Scientist: Which surface of the target does this antibody Fv cover? The target is the probable Fe(2+)-trafficking protein: MSRTVFCHYQQSDAEGLDFVPYPGELGQRIFAHIGKTAWQAWLAHQTMLINENRLSPRDPKHRAFLETELQKFLFERNADKPDGYVAPLGEE

The starting design, numbered sequentially along each chain, is: VH: QVQLVQSGAEVKKPGASVKVSCKAFGYTFTDYDMHWVRQAPGQGLEWVGWINRDGSKTNYAQKFQGRVTMTRDTSISTAYMELSRLRSDDTAVYYCARYDNLQLSLDIWGQGTMVTVSS VL: DIQMTQSPSSVSASVGDRVTIACRASESVYQYLNWYQQRPGKAPQLLIYAASKLHSGVPSRFSGSGSGTDFTLTINSLQPEDFATYYCQQDWSDESTFGGGTKLEIK

Predicted structure:
């Protein structure tokens, strides 16, 4: 069943996720405040991070790095965004 | 074409060791982790462990700790699994499988290597 | 260690049937759940990753659903080549685990 959230990434109402996509308090925060489109943008950004940094998400250190970047990307975007740099849907 | 080709069947006695090889073709070997999965005759799949894309990190299922070693040689695009102190319940087909770090799944499997442990 | 329980252990069905296979995790694995098909005498092949995403080349009659602890693989309009054993796999914890398998047999 479709639900609407005010997406903190998009700064607008958006279709919410159908399930909690991530563990713990962060997962609940994502579910409450991040829309499907924003989540897909994070997944594209994560792909870039994995490829550029040659990460293995099963490695605990790499998983921790990706979690930190997830929080920055979805919730701290405006604070960390360089002038004129960030791609609309994540960068290849 | 993308494929994994494993070494041939092995017959071993209890207490011996076996080293299975898995050669990769058709893709950049160092872009993917390698996992090992075994299947005893008539049984389901059992995860053995993995080795990351550059060989710097491994993790093994608890029941194999101390008996299994996974390595890889990037110069010949080949991964290895060595299992020591073999016992009869190690008799299984051993698969290597490529792990896609984006999909988090085993998307290409080798043909399997039968290891038989008998007296 | 996360235990994966599949049900049923086997199922008989006819070509054209709709078949549903269940997989239950002993604790949440979120979306980190994969499905594999193994035909007799062959290596497993990936069908579904991330609970619901079709692997490249997999026919659209296969679908996956669920999250957390309860997952389902559905085959719509069963074909002769679909008679195989199906395994779920969680890839959330440090030690990945498979379900016990569901053998799909022709009726």
């Amino acid at each position: 069943m479709s639900r609407t959230v005010f997406c903190h990434y998009q700064q607008s109402d958006a279709e919410g996720l159908d399930f909690v996509p991530y563990p713990g308090e962060l997962g609940q925060r994502i579910f409450a405040h991040i829309g499907k489109t924003a989540w897909q943008a994070w997944l594209a950004h994560q792909t870039m991070l994995i490829n550029e940094n040659r990460l293995s998400p099963r490695d605990p250190k790499h998983r921790a790095f990706l979690e930190t970047e997830l929080q920055k990307f979805l919730f701290e975007r405006n604070a960390d965004k360089p002038d004129g740099y960030v791609a609309p849907l994540g960068e290849e | 074409q993308v494929q994994l080709v494993q070494s041939g069947a092995e017959v071993k006695k209890p207490g011996a060791s076996v080293k299975v090889s898995c050669k990769a073709f058709g893709y950049t070997f160092t872009d993917y982790d390698m996992h090992w999965v075994r299947q005893a005759p008539g049984q389901g799949l059992e995860w053995v462990g993995w080795i990351n894309r550059d060989g710097s990190k491994t993790n093994y299922a608890q029941k194999f700790q101390g008996r299994v070693t996974m390595t890889r040689d990037t110069s010949i695009s080949t991964a290895y699994m060595e299992l020591s102190r073999l016992r009869s319940d190690d008799t299984a087909v051993y698969y290597c499988a490529r792990y896609d770090n984006l999909q988090l799944s085993l998307d290409i499997w080798g043909q399997g290597t039968m290891v038989t442990v008998s007296s | 260690d996360i235990q994966m329980t599949q049900s049923p252990s086997s199922v008989s069905a006819s070509v054209g049937d709709r078949v549903t296979i269940a997989c239950r995790a002993s604790e949440s694995v979120y979306q980190y759940l994969n499905w594999y098909q193994q035909r007799p005498g062959k290596a497993p092949q990936l069908l579904i990753y991330a609970a619901s995403k079709l692997h490249s080349g997999v026919p659209s009659r296969f679908s996956g659903s669920g999250s957390g602890t309860d997952f389902t693989l559905t085959i719509n309009s069963l074909q002769p080549e679909d008679f195989a054993t199906y395994y779920c796999q969680q890839d959330w914890s440090d030690e990945s685990t498979f379900g016990g398998g569901t053998k799909l047999e022709i009726k």

Colleague: It covers a loop running from Arg54 to Asp59, a helical patch at Thr47 and Ile50, and a largely nonpolar loop from Phe19 to Gly24. I mark antibody residues VH or VL, and unmarked residues belong to the target. Structures and outcomes are computed, not measured, with each change in binding reflecting how a structure predictor rates that variant's interface.

Scientist: What happens with VH Asp33→Leu, in CDR-H1?

Colleague: It is predicted to bind far more weakly than the starting design, which remains the incumbent, our best so far. VH Asp33 hydrogen-bonds to Ser56. Leucine is similar in size, but its side chain cannot form that bond and may leave the serine hydroxyl without a partner. That is an inference, since the candidate cannot be placed reliably on the target.

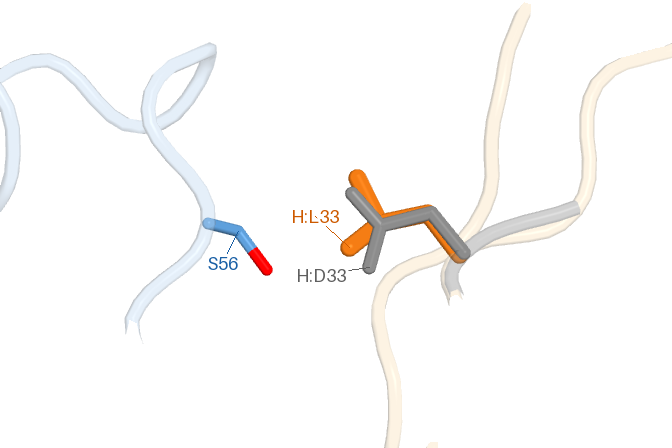
VH Asp33→Leu near Ser56, laid onto the incumbent's pose, with the old side chain gray, the new one orange and target residues blue. In every panel, a dashed line is a polar contact in that particular model; some don't hold up in repeat predictions, and the text doesn't count them.

Scientist: And VL Asp91→Lys, in CDR-L3?

Colleague: Predicted binding is far weaker, so the incumbent stays. VL Asp91 forms a salt bridge with Arg58. Lysine would put a positive charge beside that positive side chain, probably turning attraction into repulsion, though there is no dependable pose to confirm it.

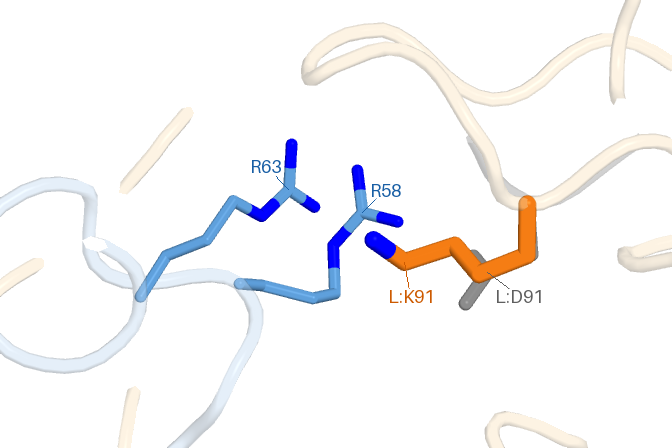
VL Asp91→Lys laid onto the incumbent's pose, with Arg58 and Arg63.

Scientist: How does VH Asn101→Gln fare in CDR-H3?

Colleague: This candidate is predicted to bind more weakly and is set aside. The asparagine rests against both Ser56 and Pro57, whereas glutamine keeps only the proline contact. The amide group is the same, so the extra methylene seems to spoil the fit against this loop.

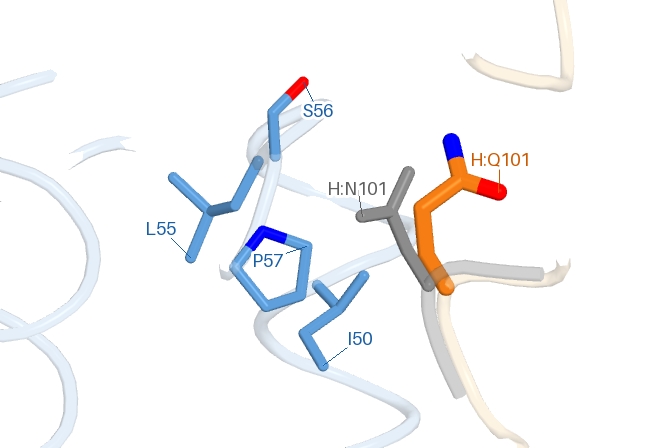
VH Asn101→Gln with Ile50, Leu55, Ser56 and Pro57.

Scientist: What about VL Asp94→Pro, in CDR-L3?

Colleague: Predicted binding is about the same, and the aspartate stays. This position hydrogen-bonds to Arg58 through its backbone, and proline preserves that bond. A main-chain contact can survive a very different side chain, which may explain the tolerance.

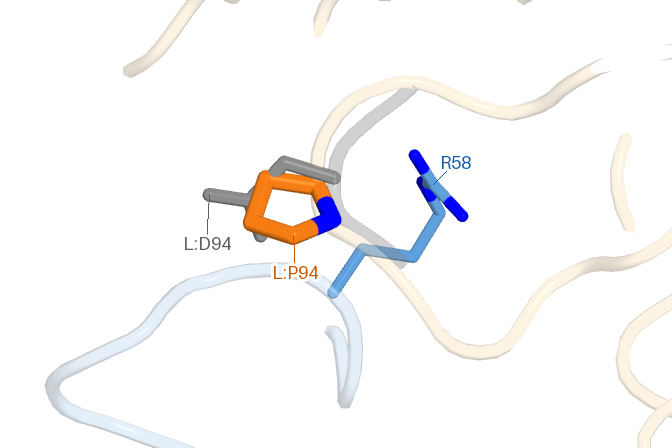
VL Asp94→Pro beside Arg58.

Scientist: What does VL Asp91→Ser do?

Colleague: The model has it binding far more weakly than the incumbent, so it is dropped. Serine is small and neutral and cannot replace the salt bridge to Arg58. Its pose is uncertain, but the result suggests that repulsion alone does not explain the lysine candidate: losing the carboxylate appears costly in itself.

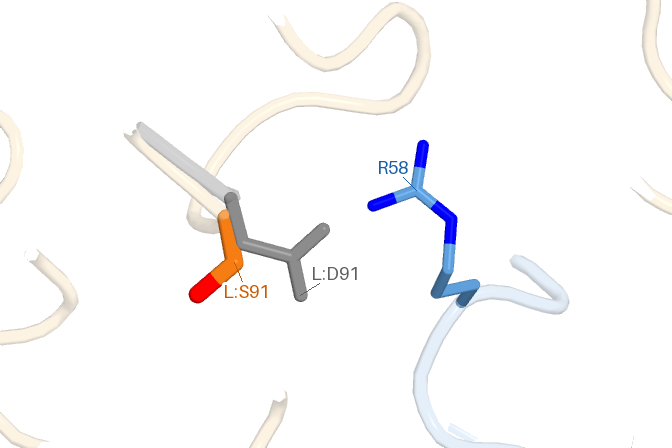
VL Asp91→Ser laid onto the incumbent's pose, with Arg58.

Scientist: And VH Thr30→Ser, in CDR-H1?

Colleague: Computed binding is essentially unchanged, so threonine remains. Both residues make the same backbone hydrogen bond to Arg54. Serine also retains a hydroxyl, and the methyl group it lacks seems to contribute little.

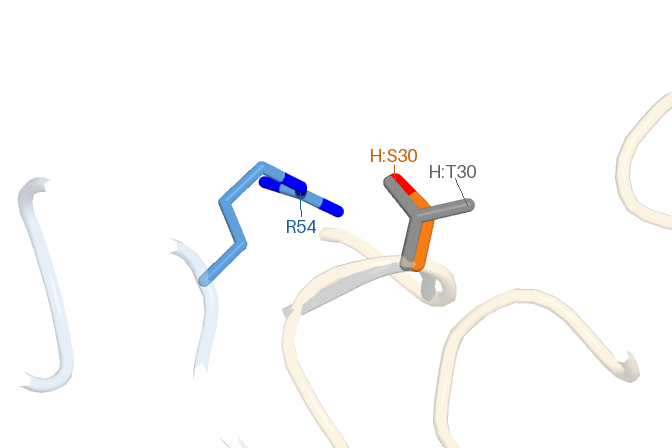
VH Thr30→Ser beside Arg54.

Scientist: How about VH Tyr99→Ala, in CDR-H3?

Colleague: That one is expected to bind more weakly, and the incumbent holds. The tyrosine lies against Arg58, as do VH His35 and VH Trp50. Aromatic rings offer broad surfaces for an arginine's long chain and flat guanidinium group. Alanine presumably leaves a gap there, although its modelled placement is too uncertain to show one.

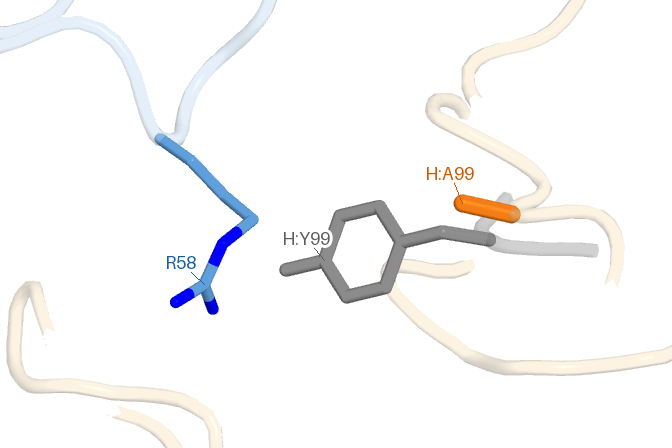
VH Tyr99→Ala beside Arg58.

Scientist: What comes of VH Lys57→Ser, in CDR-H2?

Colleague: It is predicted to bind more tightly and becomes the incumbent. Lysine and serine each only graze Asp59, so the contacts do not explain the gain. A lysine near an aspartate might look worth keeping, but this pair forms no salt bridge in the model.

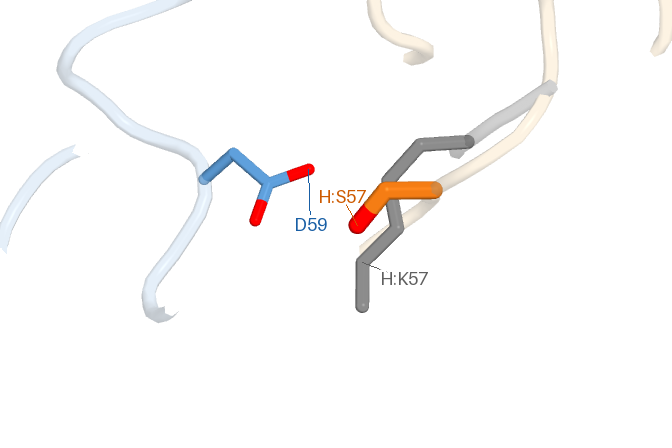
VH Lys57→Ser near Asp59.

Scientist: With VH Ser57 carried forward, what does VH Arg53→Gly do in the same loop?

Colleague: Far weaker binding is predicted, so the arginine stays. Although VH Arg53 sits close to the like charge of Arg54, it also lies against that residue and hydrogen-bonds to the backbone of Leu55. Glycine makes no lasting contact with the target. Elsewhere, VH Thr30 loses its backbone bond to Arg54 and VH His35 comes away from Arg58, while VL Asp91 gains packing and a backbone bond to Arg58. The arginine's contacts apparently outweigh any repulsion, and glycine may also loosen the loop.

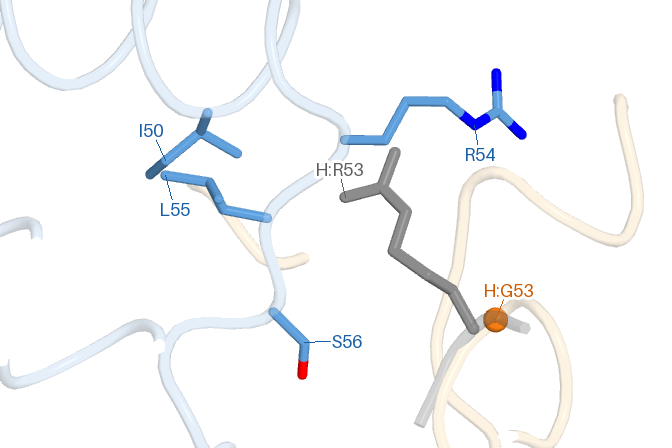
VH Arg53→Gly with Ile50, Arg54, Leu55 and Ser56.

Scientist: And VH Asn101→Phe?

Colleague: It is modelled as binding far more weakly and is not kept. The asparagine fits against Ser56 and Pro57, while the phenylalanine candidate has no trustworthy pose. Taken with the glutamine result, this suggests a tight space, where extra length hurts and a bulky nonpolar ring hurts more.

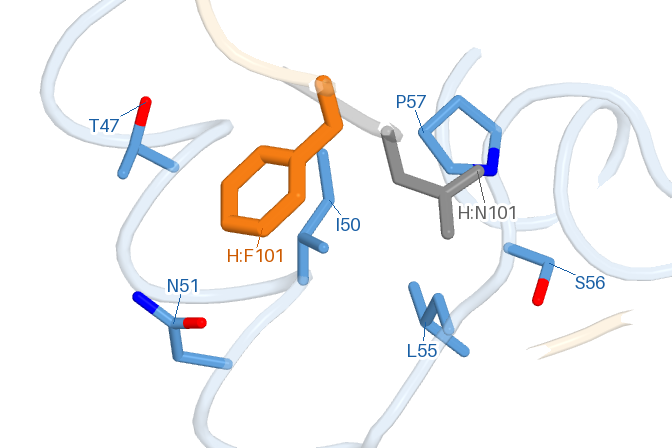
VH Asn101→Phe with Thr47, Ile50, Asn51, Leu55, Ser56 and Pro57.

Scientist: How does VL Asp94→Ser compare with the incumbent?

Colleague: The two are about level in predicted binding, so nothing changes. The backbone hydrogen bond to Arg58 persists, just as it does with proline. At this stage the main chain appears to do the useful work here.

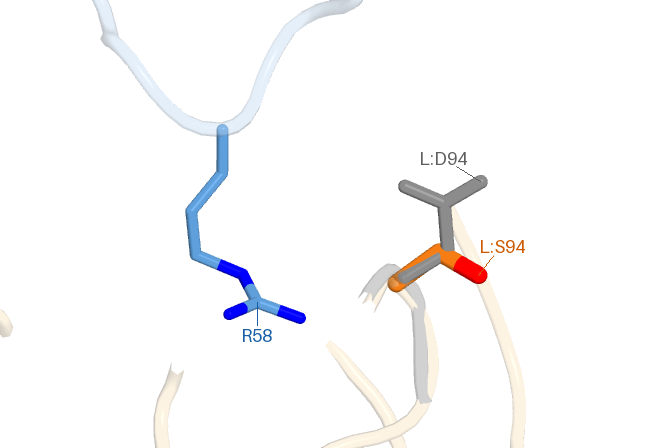
VL Asp94→Ser beside Arg58.

Scientist: What about VH Leu102→Ile, in CDR-H3?

Colleague: This candidate is predicted to bind more tightly, and it takes over as incumbent. Both side chains sit against Thr47 and Ile50 on the helix. Isoleucine is also hydrophobic and has the same volume, but it branches closer to the backbone. That shape may suit the helical surface better, though the unchanged contact partners cannot establish the reason.

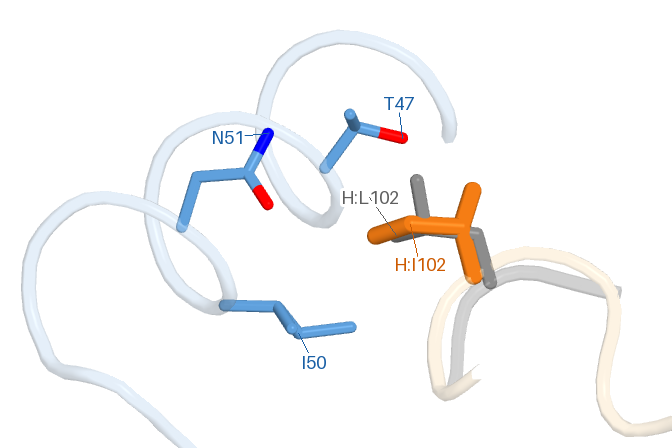
VH Leu102→Ile with Thr47, Ile50 and Asn51.

Scientist: On the design with VH Ser57 and VH Ile102, what does VH Asp33→Glu do?

Colleague: Predicted binding becomes far weaker, so aspartate is retained. Glutamate still hydrogen-bonds to Ser56, but neighbouring contacts suffer. VH Thr30 loses a hydrogen bond to Arg54, VH Asn52 loses its bond to Asp59, and VH Asn101 no longer rests on Ser56. The longer side chain probably nudges the target loop out of position. Together with the leucine result, this suggests that both polarity and length matter here.

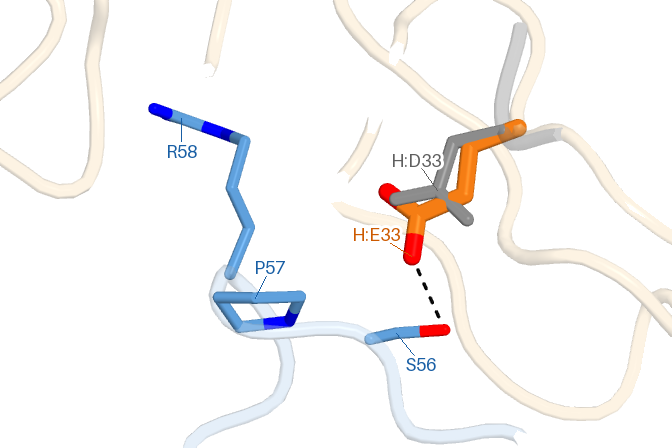
VH Asp33→Glu with Ser56, Pro57 and Arg58.

Scientist: And VL Tyr30→Arg, in CDR-L1?

Colleague: It is expected to bind far more weakly, leaving the incumbent in place. In the incumbent, the tyrosine lies across Val20, Tyr22 and Pro23. Arginine instead contacts Phe19 and Pro21 and hydrogen-bonds to the backbone of Val20. VL Trp92 picks up a contact with Tyr22, while VH Leu104 loses touch with Pro57. An aromatic ring seems to suit this nonpolar loop better than a flexible charged chain, even one that adds a hydrogen bond.

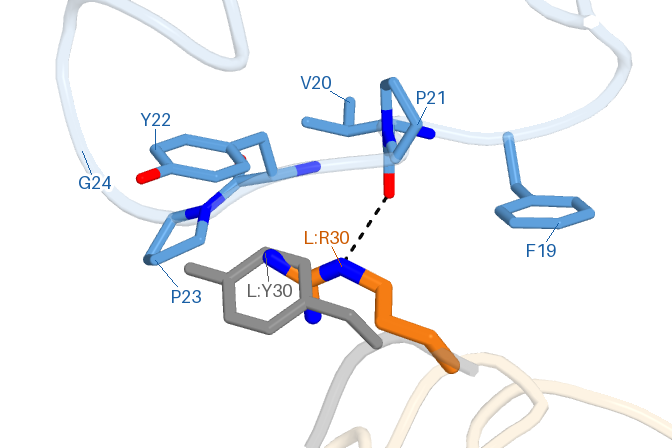
VL Tyr30→Arg with the target loop from Phe19 to Gly24.

Scientist: What happens with VL Trp92→Tyr, in CDR-L3?

Colleague: The prediction is tighter binding, making this the new incumbent. Tyrosine rests on Pro23 as tryptophan does, preserving a common pairing of aromatic ring and proline. Meanwhile, VL Ser93 loses its backbone hydrogen bond to Arg58. The smaller ring may fit more easily, but the contacts alone do not account for the gain.

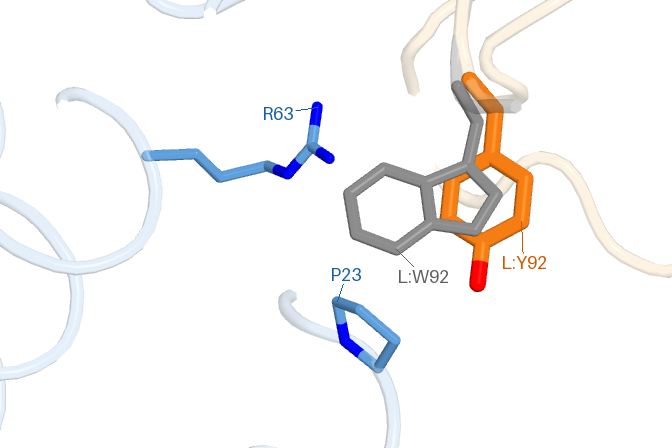
VL Trp92→Tyr with Pro23 and Arg63.

Scientist: Which design comes out best overall?

Colleague: The one carrying VH Lys57→Ser/VH Leu102→Ile/VL Trp92→Tyr. It is predicted to bind far more tightly than the starting design, and its interface is modelled with confidence. Its sequence is: VH: QVQLVQSGAEVKKPGASVKVSCKAFGYTFTDYDMHWVRQAPGQGLEWVGWINRDGSSTNYAQKFQGRVTMTRDTSISTAYMELSRLRSDDTAVYYCARYDNIQLSLDIWGQGTMVTVSS VL: DIQMTQSPSSVSASVGDRVTIACRASESVYQYLNWYQQRPGKAPQLLIYAASKLHSGVPSRFSGSGSGTDFTLTINSLQPEDFATYYCQQDYSDESTFGGGTKLEIK

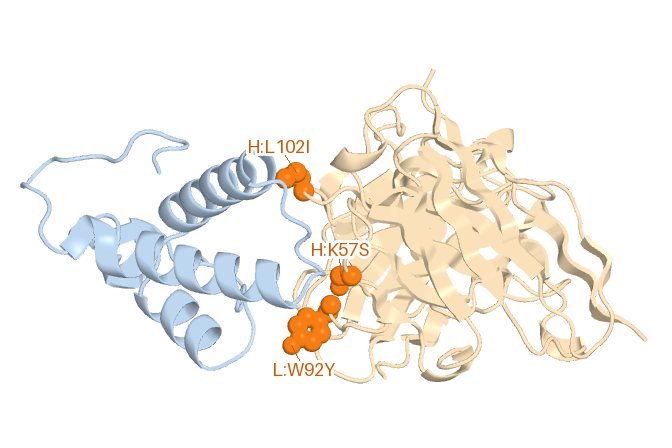
The whole final complex, with the target pale blue, the binder pale orange and the side chains that differ from the start as orange spheres.

Scientist: So what does this target want from a binder?

Colleague: The predictions favor a close fit to the loop from Arg54 to Asp59. Around Arg58, that means a carboxylate at VL Asp91 and an aromatic ring at VH Tyr99. Around Ser56, it means short polar side chains, VH Asp33 and VH Asn101. VH Arg53 is favored for its reach to Arg54 and Leu55, despite its charge. VH Asp31, VH His35, VH Trp50, VH Asn52 and VH Leu104 also contact this loop, but no candidate tests them.

Beyond that loop, the predictions favor VH Ile102 against the helix and aromatic rings, VL Tyr30 and VL Tyr92, around Pro23. At the edge, VH Ser57 is preferred to lysine. VH Thr30 and VL Asp94, which bond through their backbones, tolerate the mutations tried. In the final design, however, VH Thr30 has a further hydrogen bond to Arg54 and VL Asp94 a salt bridge to Arg63, so that freedom may not carry over.

The changes to avoid are removing or reversing the charge that meets Arg58, stripping away the side chains that cradle the target's arginines, lengthening the residues beside Ser56 or making them nonpolar, and trading the ring of VL Tyr30 for a positive charge.